# Recognition of a Ketobacter DUF3015 protein by a helical minibinder

The target was a DUF3015 domain-containing protein from an unclassified Ketobacter, and the sequence used may represent a single domain. Its largely helical binding site combined a hydrophobic patch with charged and polar borders.

Target sequence: MKLIVCTLLTCFIIGCSTSNPTIESIESQISKKGSRAYLDELAANHNLLTENIDILQTGLNKGDPDAFSVAGQLRTVSDAGMSTTLNFMVARSIPYQPKMAMGTVDNGFELAGICNVPFVEASKKTVDEFISSAMVALDSEVSNGSELAAECKAIFEGRIANLLK

Starting sequence of the 85-residue binder: MSKELSAELDKAFFTFLFSGMNEESVEDLIDSIKEALLKYGKDEEALNRIIASAQFAIFAFGVSGDIYELLRERKKKLYKELFEQ

Folding the sequences together gives this model.
């Protein structure tokens, strides 16, 4: 096989490892340019936004404290679609990390924003599966004495009741 | 940006989001932003911020690139109307 194959393989390995976003790389970008400038950059580039949001969501679902710190830093400078997206990302983490999700109220989030069905247009199956898993996770935190989880559960219950009307 | 303007722009965005982020809702969003800016002050930074936030949501929720481009074009026209002769 020719030099072209070896060059392509070497470039692929080196290039991919230096260009892949991580929570650490997101933190670095925020530190260098500021949280709002970082978000504005994502708003201008679909692929960049998708990659960074996927990394951040994965970190939230895994309970990575650095992911929750990043989400808080971004939330404090967000409005409209940026704040909605971040609220929905924390909401989607509730089934996996209910304690850390509740803790985001100390990081610029509000229960009214995160205790929500975090989809714009999703199938009934997707919505029902989310609600079921989120309520199970919140019930566990209520049993552990969390007043925030109890309040979040009440907000969900009120919203679910309104959807059935 | 004033709290009143911010609240009105957020309301306009939520209407856009839950109306399905289609062509008609882009036009309604632009009209609502214009009304808010005329009522509470022609704040250039507020216009740039709300449009960037709406474009962020278009990408984050997987809406068509055609809607993104329409919003960009309408923002340019609104900017000229409000801030240029």
């Amino acid at each position: 096989m020719k030099l072209i194959v070896c060059t392509l393989l070497t470039c692929f390995i080196i290039g991919c490892s230096t260009s892949n976003p991580t929570i650490e790389s997101i933190e670095s970008q925020i530190s260098k340019k500021g949280s709002r400038a970082y978000l504005d950059e994502l708003a201008a580039n679909h692929n960049l936004l998708t990659e960074n949001i996927d990394i951040l969501q994965t970190g939230l679902n895994k309970g990575d404290p650095d992911a929750f710190s990043v989400a808080g830093q971004l939330r404090t400078v967000s409005d409209a679609g940026m704040s909605t997206t971040l609220n929905f990302m924390v909401a989607r983490s509730i089934p996996y990390q209910p304690k850390m999700a509740m803790g985001t109220v100390d990081n610029g989030f509000e229960l009214a924003g995160i205790c929500n069905v975090p989809f714009v247009e999703a199938s009934k199956k997707t919505v029902d599966e989310f609600i079921s898993s989120a309520m199970v996770a919140l019930d566990s935190e209520v049993s552990n004495g969390s007043e925030l989880a109890a309040e979040c559960k009440a907000i969900f219950e009120g919203r679910i009741a309104n959807l059935l009307k | 940006m004033s709290k009143e303007l911010s609240a009105e722009l957020d309301k306009a965005f939520f209407t856009f989001l839950f109306s399905g982020m289609n062509e008609e809702s882009v036009e309604d969003l632009i009209d609502s932003i214009k009304e808010a800016l005329l009522k509470y002050g022609k704040d250039e930074e507020a216009l740039n911020r709300i449009i960037a936030s709406a474009q962020f949501a278009i990408f984050a929720f997987g809406v068509s690139g055609d809607i993104y481009e329409l919003l960009r074009e309408r923002k340019k026209k609104l900017y000229k109307e409000l801030f240029e002769q």

All structures were models, so every effect on binding described here is a prediction and not a measurement.

At the start, binder helix 3 lay across target Leu39, Leu42, Leu49, Ile53 and Met82. Helix 1 met target Ala80, Gly81 and Val120, while helix 4 reached the backbone of target Ala43. Every substitution was made in the binder, and each variant was compared with the parent sequence, the best design up to that point.

## Helix 3 and the neighboring loop

The variant p.Ala52Arg + p.Phe59Val + p.Phe61Asn ranked better and became the parent sequence. Binder Ala52 had only grazed the target, whereas arginine packed against target Leu39, Ala43 and Met82 and formed a salt bridge with Asp40, despite lying near Arg36. Val59 gave up phenylalanine's contacts along target Ala43 to His46, kept Leu49 and added Thr50 and Ile53. Asn61 traded packing on target Phe88 and Val120 for a hydrogen bond to Arg92. The binder also shifted as a whole, and no single substitution could be credited.

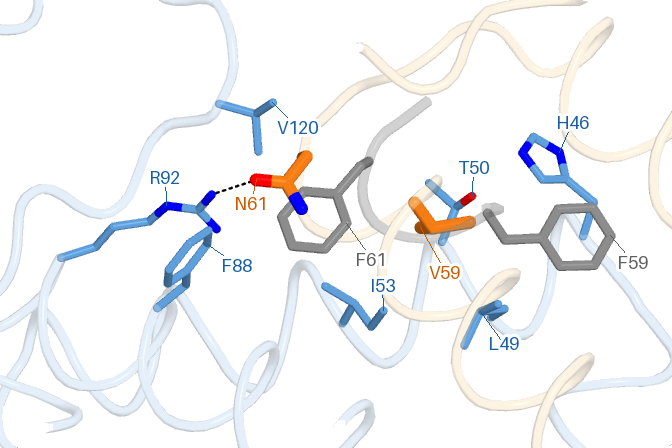
Binder p.Phe59Val and p.Phe61Asn near target Leu49, Ile53, Phe88 and Arg92, with old side chains gray, new ones orange and target residues blue. Here and below, any dashes link polar atoms that lie close in one sampled model; the text goes by what most predictions agree on, which may be fewer bonds.

The substitution p.Met21Tyr was predicted to be severely damaging. Loop residue Met21 had rested on target Val120, and with tyrosine the binder had no reliable placement. A rigid ring may have fitted poorly where a flexible chain had served.

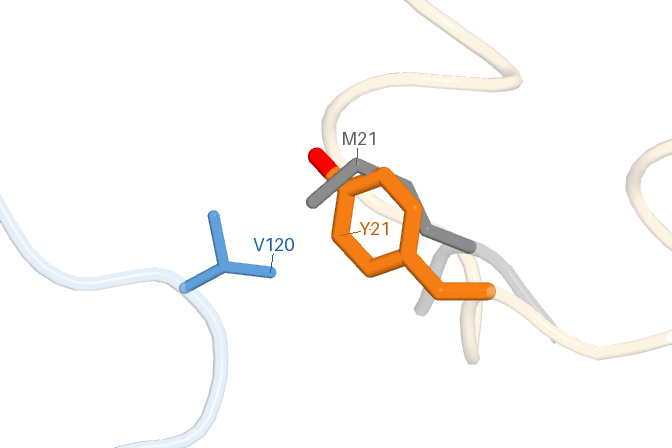
Binder p.Met21Tyr beside target Val120.

## The hydrophobic patch

With p.Phe56Leu, the design ranked far worse. Binder Phe56 had spanned target Leu39, Leu42, Leu49, Ile53 and Met82. Leucine kept Ile53 and Met82 and gained Thr85, but lost the target leucines. In this parent sequence, the smaller side chain apparently left too much of the patch uncovered.

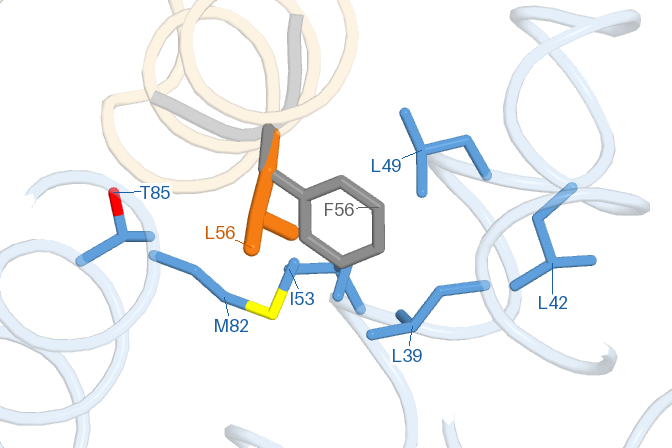
Binder p.Phe56Leu among target Leu39, Leu42, Leu49, Ile53, Met82 and Thr85.

For p.Phe18Leu + p.Phe56Val + p.Tyr68Leu, the predicted effect was strongly negative, and no dependable complex emerged. Binder Phe18 had only brushed target Val120, but Tyr68 had packed on target His46 and hydrogen-bonded to the backbone of Ala43 and His46. Leucine lacked the hydroxyl for those bonds, and valine offered the hydrophobic patch little reach. Either loss could have contributed.

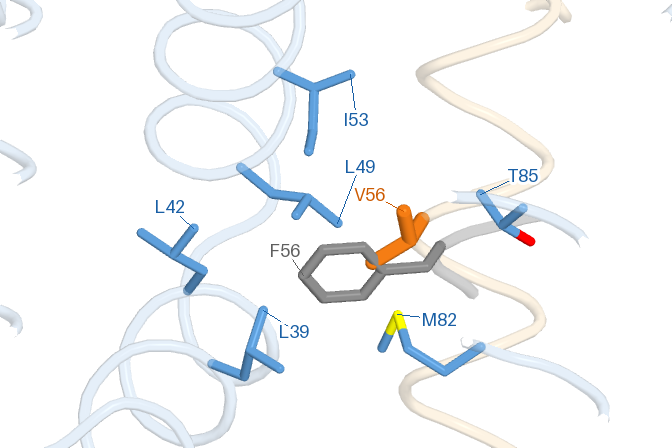
Binder p.Phe56Val with target Leu39, Leu42, Leu49, Ile53 and Met82.

The combination p.Phe13Ser + p.Phe56Ser + p.Tyr68Phe ranked far worse, with the binder's position unresolved. It removed the ring that had lain on target Gly81, the ring in the hydrophobic patch and the hydroxyl of binder Tyr68. A small, polar serine seemed a poor partner for the target's leucines, although the substitutions were not separated.

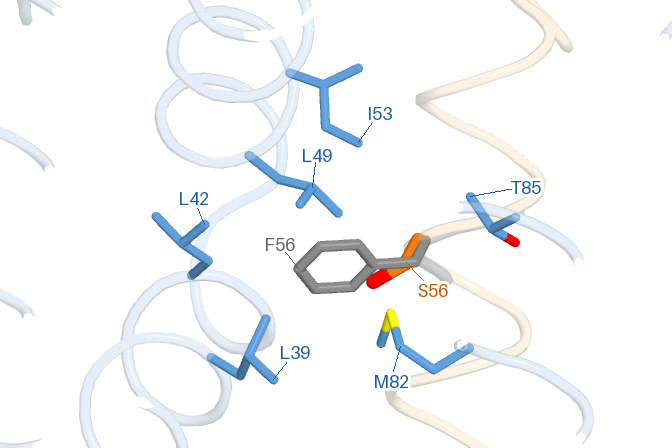
Binder p.Phe56Ser, laid onto the parent's pose, near target Leu39, Leu49 and Met82.

The variant p.Phe56Arg was predicted to be highly damaging and gave no credible binding mode. Arginine was long enough to reach the residues that phenylalanine had covered, but burying its charge among target leucines and Met82 would probably have been costly.

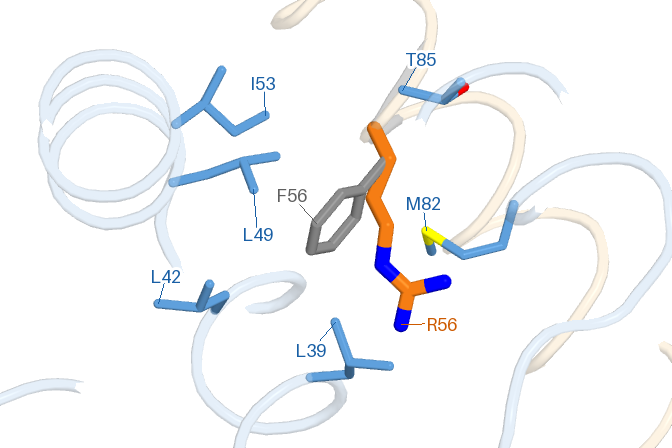
Binder p.Phe56Arg, superposed on the parent's pose, among target Leu39, Leu42, Ile53 and Met82.

## The rim and helix 1

The pair p.Gly20Ser + p.Arg72Tyr ranked far worse and could not be placed with confidence. Binder Gly20 had sat at the fringe of target Val120 and Glu121, while Arg72 had donated a hydrogen bond to the backbone of target Ala44. Serine may have strained a loop that relied on glycine's flexibility, or tyrosine may have failed to replace that bond.

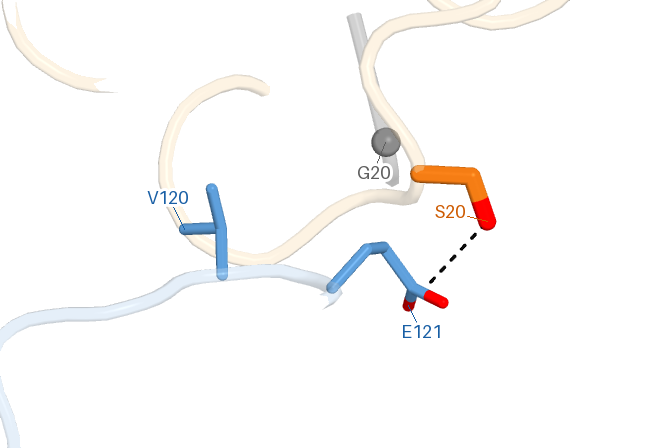
Binder p.Gly20Ser near target Val120 and Glu121.

The predicted effect of p.Asp10Glu + p.Asn61His + p.Gly65Pro was negative. Binder Glu10 and Pro65 turned glancing contacts into packing on target Ala80 and His46, respectively. His61 kept the hydrogen bond to target Arg92 and added Phe88 and Val120. Elsewhere, binder Glu45 lost its salt bridge to target Arg36, and binder Arg52 moved from Leu39 toward Asp40. Those changes, or proline's constraint on helix 4, may have outweighed the added packing.

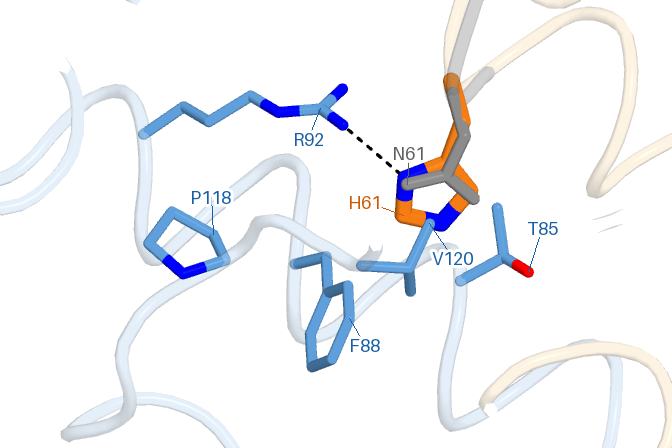
Binder p.Asn61His with target Phe88, Arg92 and Val120.

After p.Phe14His, the design ranked worse. Binder Phe14 had packed on target Ala80 and Thr84, but the smaller, more polar histidine held no steady contact. Binder Leu17 picked up Thr84 and Phe18 reached target Phe88, evidently without compensating, and the salt bridge to target Arg36 was lost.

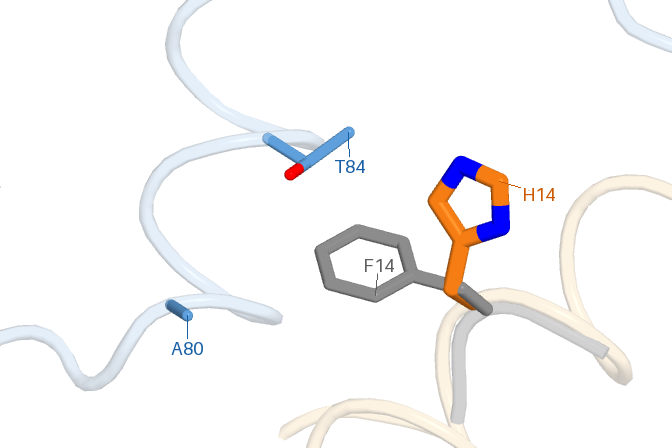
Binder p.Phe14His opposite target Ala80 and Thr84.

## Where the hydrophobic patch met the acidic edge

The variant p.Leu17Met + p.Arg49Tyr + p.Phe56Met was predicted to be very damaging, leaving no trustworthy arrangement of the partners. Binder Leu17 had packed on target Val120, and Arg49 had lain near the like-charged target Arg36. Any relief of that repulsion was insufficient. Flexible methionine may have covered the patch less well than Phe56, but its share of the effect was unknown.

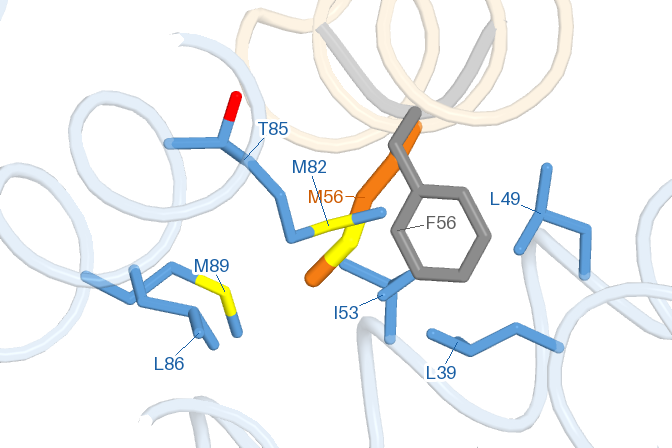
Binder p.Phe56Met near target Leu39, Leu49, Ile53, Met82 and Met89.

The set p.Ser19Asn + p.Arg52His + p.Ser53Lys was predicted to be tolerated, ranking about level with the parent sequence, which was retained. Binder position 19 remained marginal to target Glu121. His52 replaced the salt bridge to target Asp40 with a hydrogen bond and lost Leu39 and Met82. Conversely, Lys53 turned serine's hydrogen bond to target Asp79 into a salt bridge and added packing on Met82. Gains and losses may have canceled.

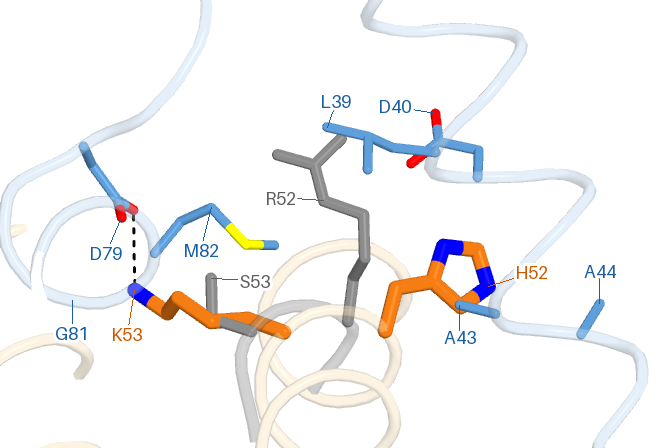
Binder p.Arg52His and p.Ser53Lys near target Asp40, Ala43, Asp79 and Met82.

With p.Phe14Val + p.Phe18Asp + p.Met21Tyr, the ranking was far worse and the binding geometry uncertain. Valine shortened the side chain facing target Ala80 and Thr84, and aspartate introduced charge near target Val120. Because p.Met21Tyr alone had been severely damaging, the result said little about the other two.

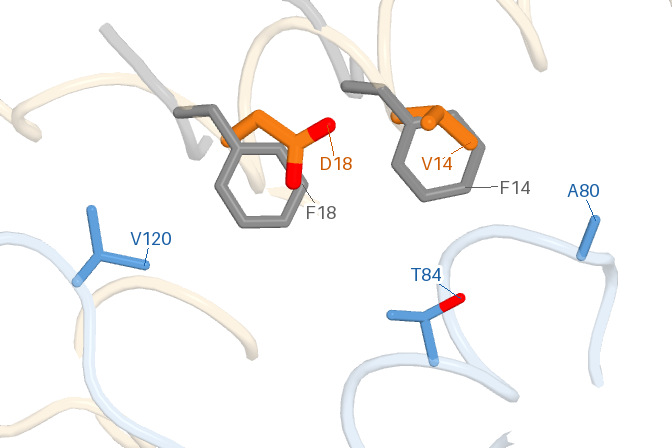
Binder p.Phe14Val and p.Phe18Asp with target Ala80, Thr84 and Val120.

The substitution p.Ser53Asp ranked far better and was carried forward. Aspartate kept serine's packing on target Gly81 but exchanged the hydrogen bond to target Asp79 for a close approach of like charges, so its own contacts did not explain the gain. Around it, binder Arg49 packed on Asp79, Phe56 reached target Ala43, and Arg52 no longer lay near target Arg36, although the Glu45 salt bridge was lost. One possibility was that the new carboxylate helped organize the neighboring binder arginines.

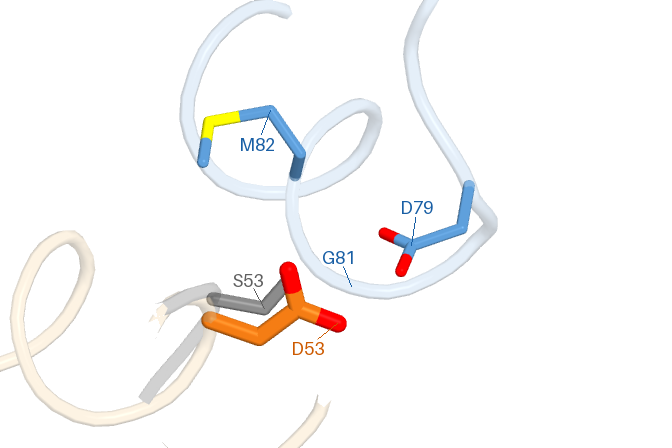
Binder p.Ser53Asp beside target Asp79, Gly81 and Met82.

## The surface around target Phe88

The pair p.Leu17Phe + p.Val63Lys was predicted to be advantageous and gave the new parent sequence. Binder Leu17 had packed only on target Val120, whereas phenylalanine also covered Thr84 and Phe88. Binder Phe13 took over Thr84 from Phe14, and Asp53 gained target Met82. Lys63 merely skimmed Val120, where valine had made no steady contact. The ring was therefore the likelier contributor, though it was not introduced alone.

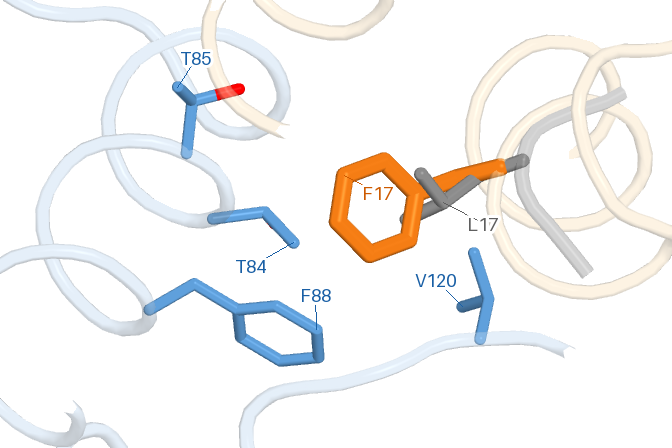
Binder p.Leu17Phe with target Thr84, Phe88 and Val120.

For p.Phe17Gln, the predicted effect was negative. Glutamine made only faint contact with target Thr84, Phe88 and Val120, and binder Phe13 lost Thr84 as well. This suggested that the surface preferred a broad nonpolar side chain to an amide.

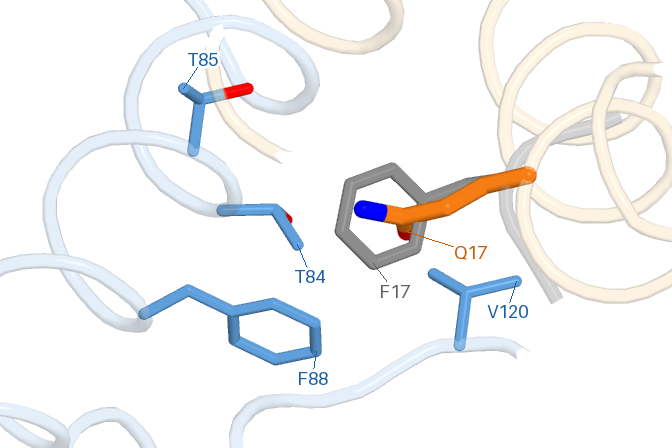
Binder p.Phe17Gln facing target Thr84, Phe88 and Val120.

## The hydrophobic patch and helix 4

The variant p.Phe56Leu + p.Tyr68Phe was predicted to be tolerated, ranking about the same as the parent sequence without replacing it. Leucine again touched target Ile53, Met82 and Thr85 while relinquishing the target leucines. Binder Phe68 lost tyrosine's backbone hydrogen bonds but packed on target Asn45 and His46. The contacts did not explain why Leu56 had been so costly before. The improved interface may have absorbed the loss, or Phe68 may have compensated.

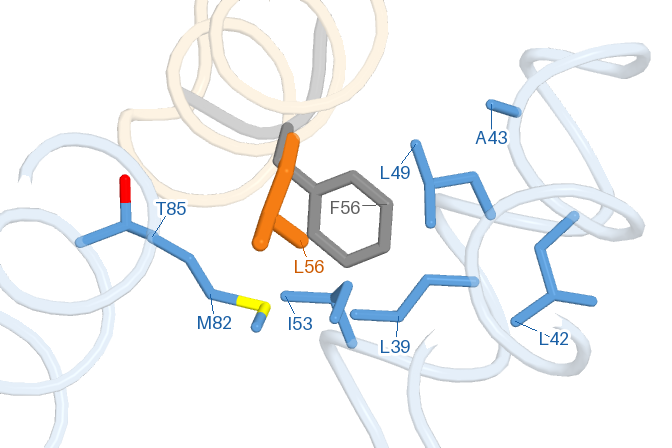
Binder p.Phe56Leu among target Leu39, Leu42, Ala43, Leu49, Ile53, Met82 and Thr85.

## What the target favored

The best design carried p.Leu17Phe + p.Ala52Arg + p.Ser53Asp + p.Phe59Val + p.Phe61Asn + p.Val63Lys. It ranked far better than the start, and its interface was modeled with confidence.

Final sequence: MSKELSAELDKAFFTFFFSGMNEESVEDLIDSIKEALLKYGKDEEALNRIIRDAQFAIVANGKSGDIYELLRERKKKLYKELFEQ

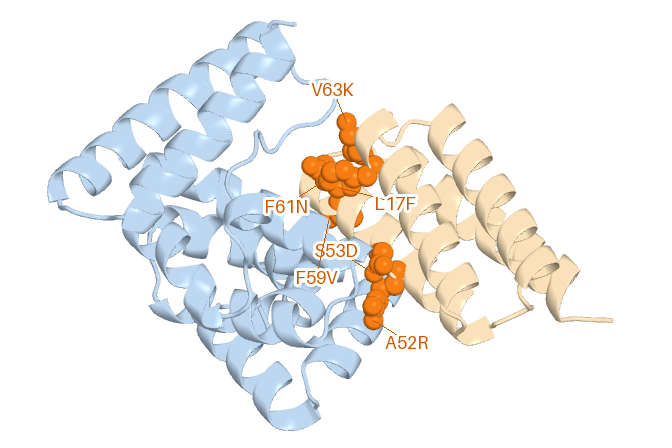
The whole final complex, with the target pale blue, the binder pale orange and side chains that differ from the start as orange spheres.

The predictions favored a hydrophobic core with polar edges. Phenylalanine at binder position 56 was the most dependable match for the patch around target Leu39, Leu49 and Met82, with leucine tolerated only in a later background. Nonpolar rings were also preferred at position 14, against target Ala80, and position 17, against Thr84, Phe88 and Val120. Flexible Met21 suited the surface at Val120.

At the acidic edge, the models favored a short, acidic residue at binder position 53, alongside Arg52, which ultimately formed salt bridges with target Asp40 and Asp79. Small, nonpolar Val59 against target Leu49 and Ile53, and hydrogen-bonding Asn61 at target Arg92, belonged to the best design but were never tested singly. Binder Tyr68 bonded to the target backbone, though its hydroxyl appeared dispensable in one variant.

The predictions argued against charged or very small residues at binder position 56, polar replacements at 14 and 17, and tyrosine at 21. They also cautioned against judging a design by added contacts or simple charge pairing alone.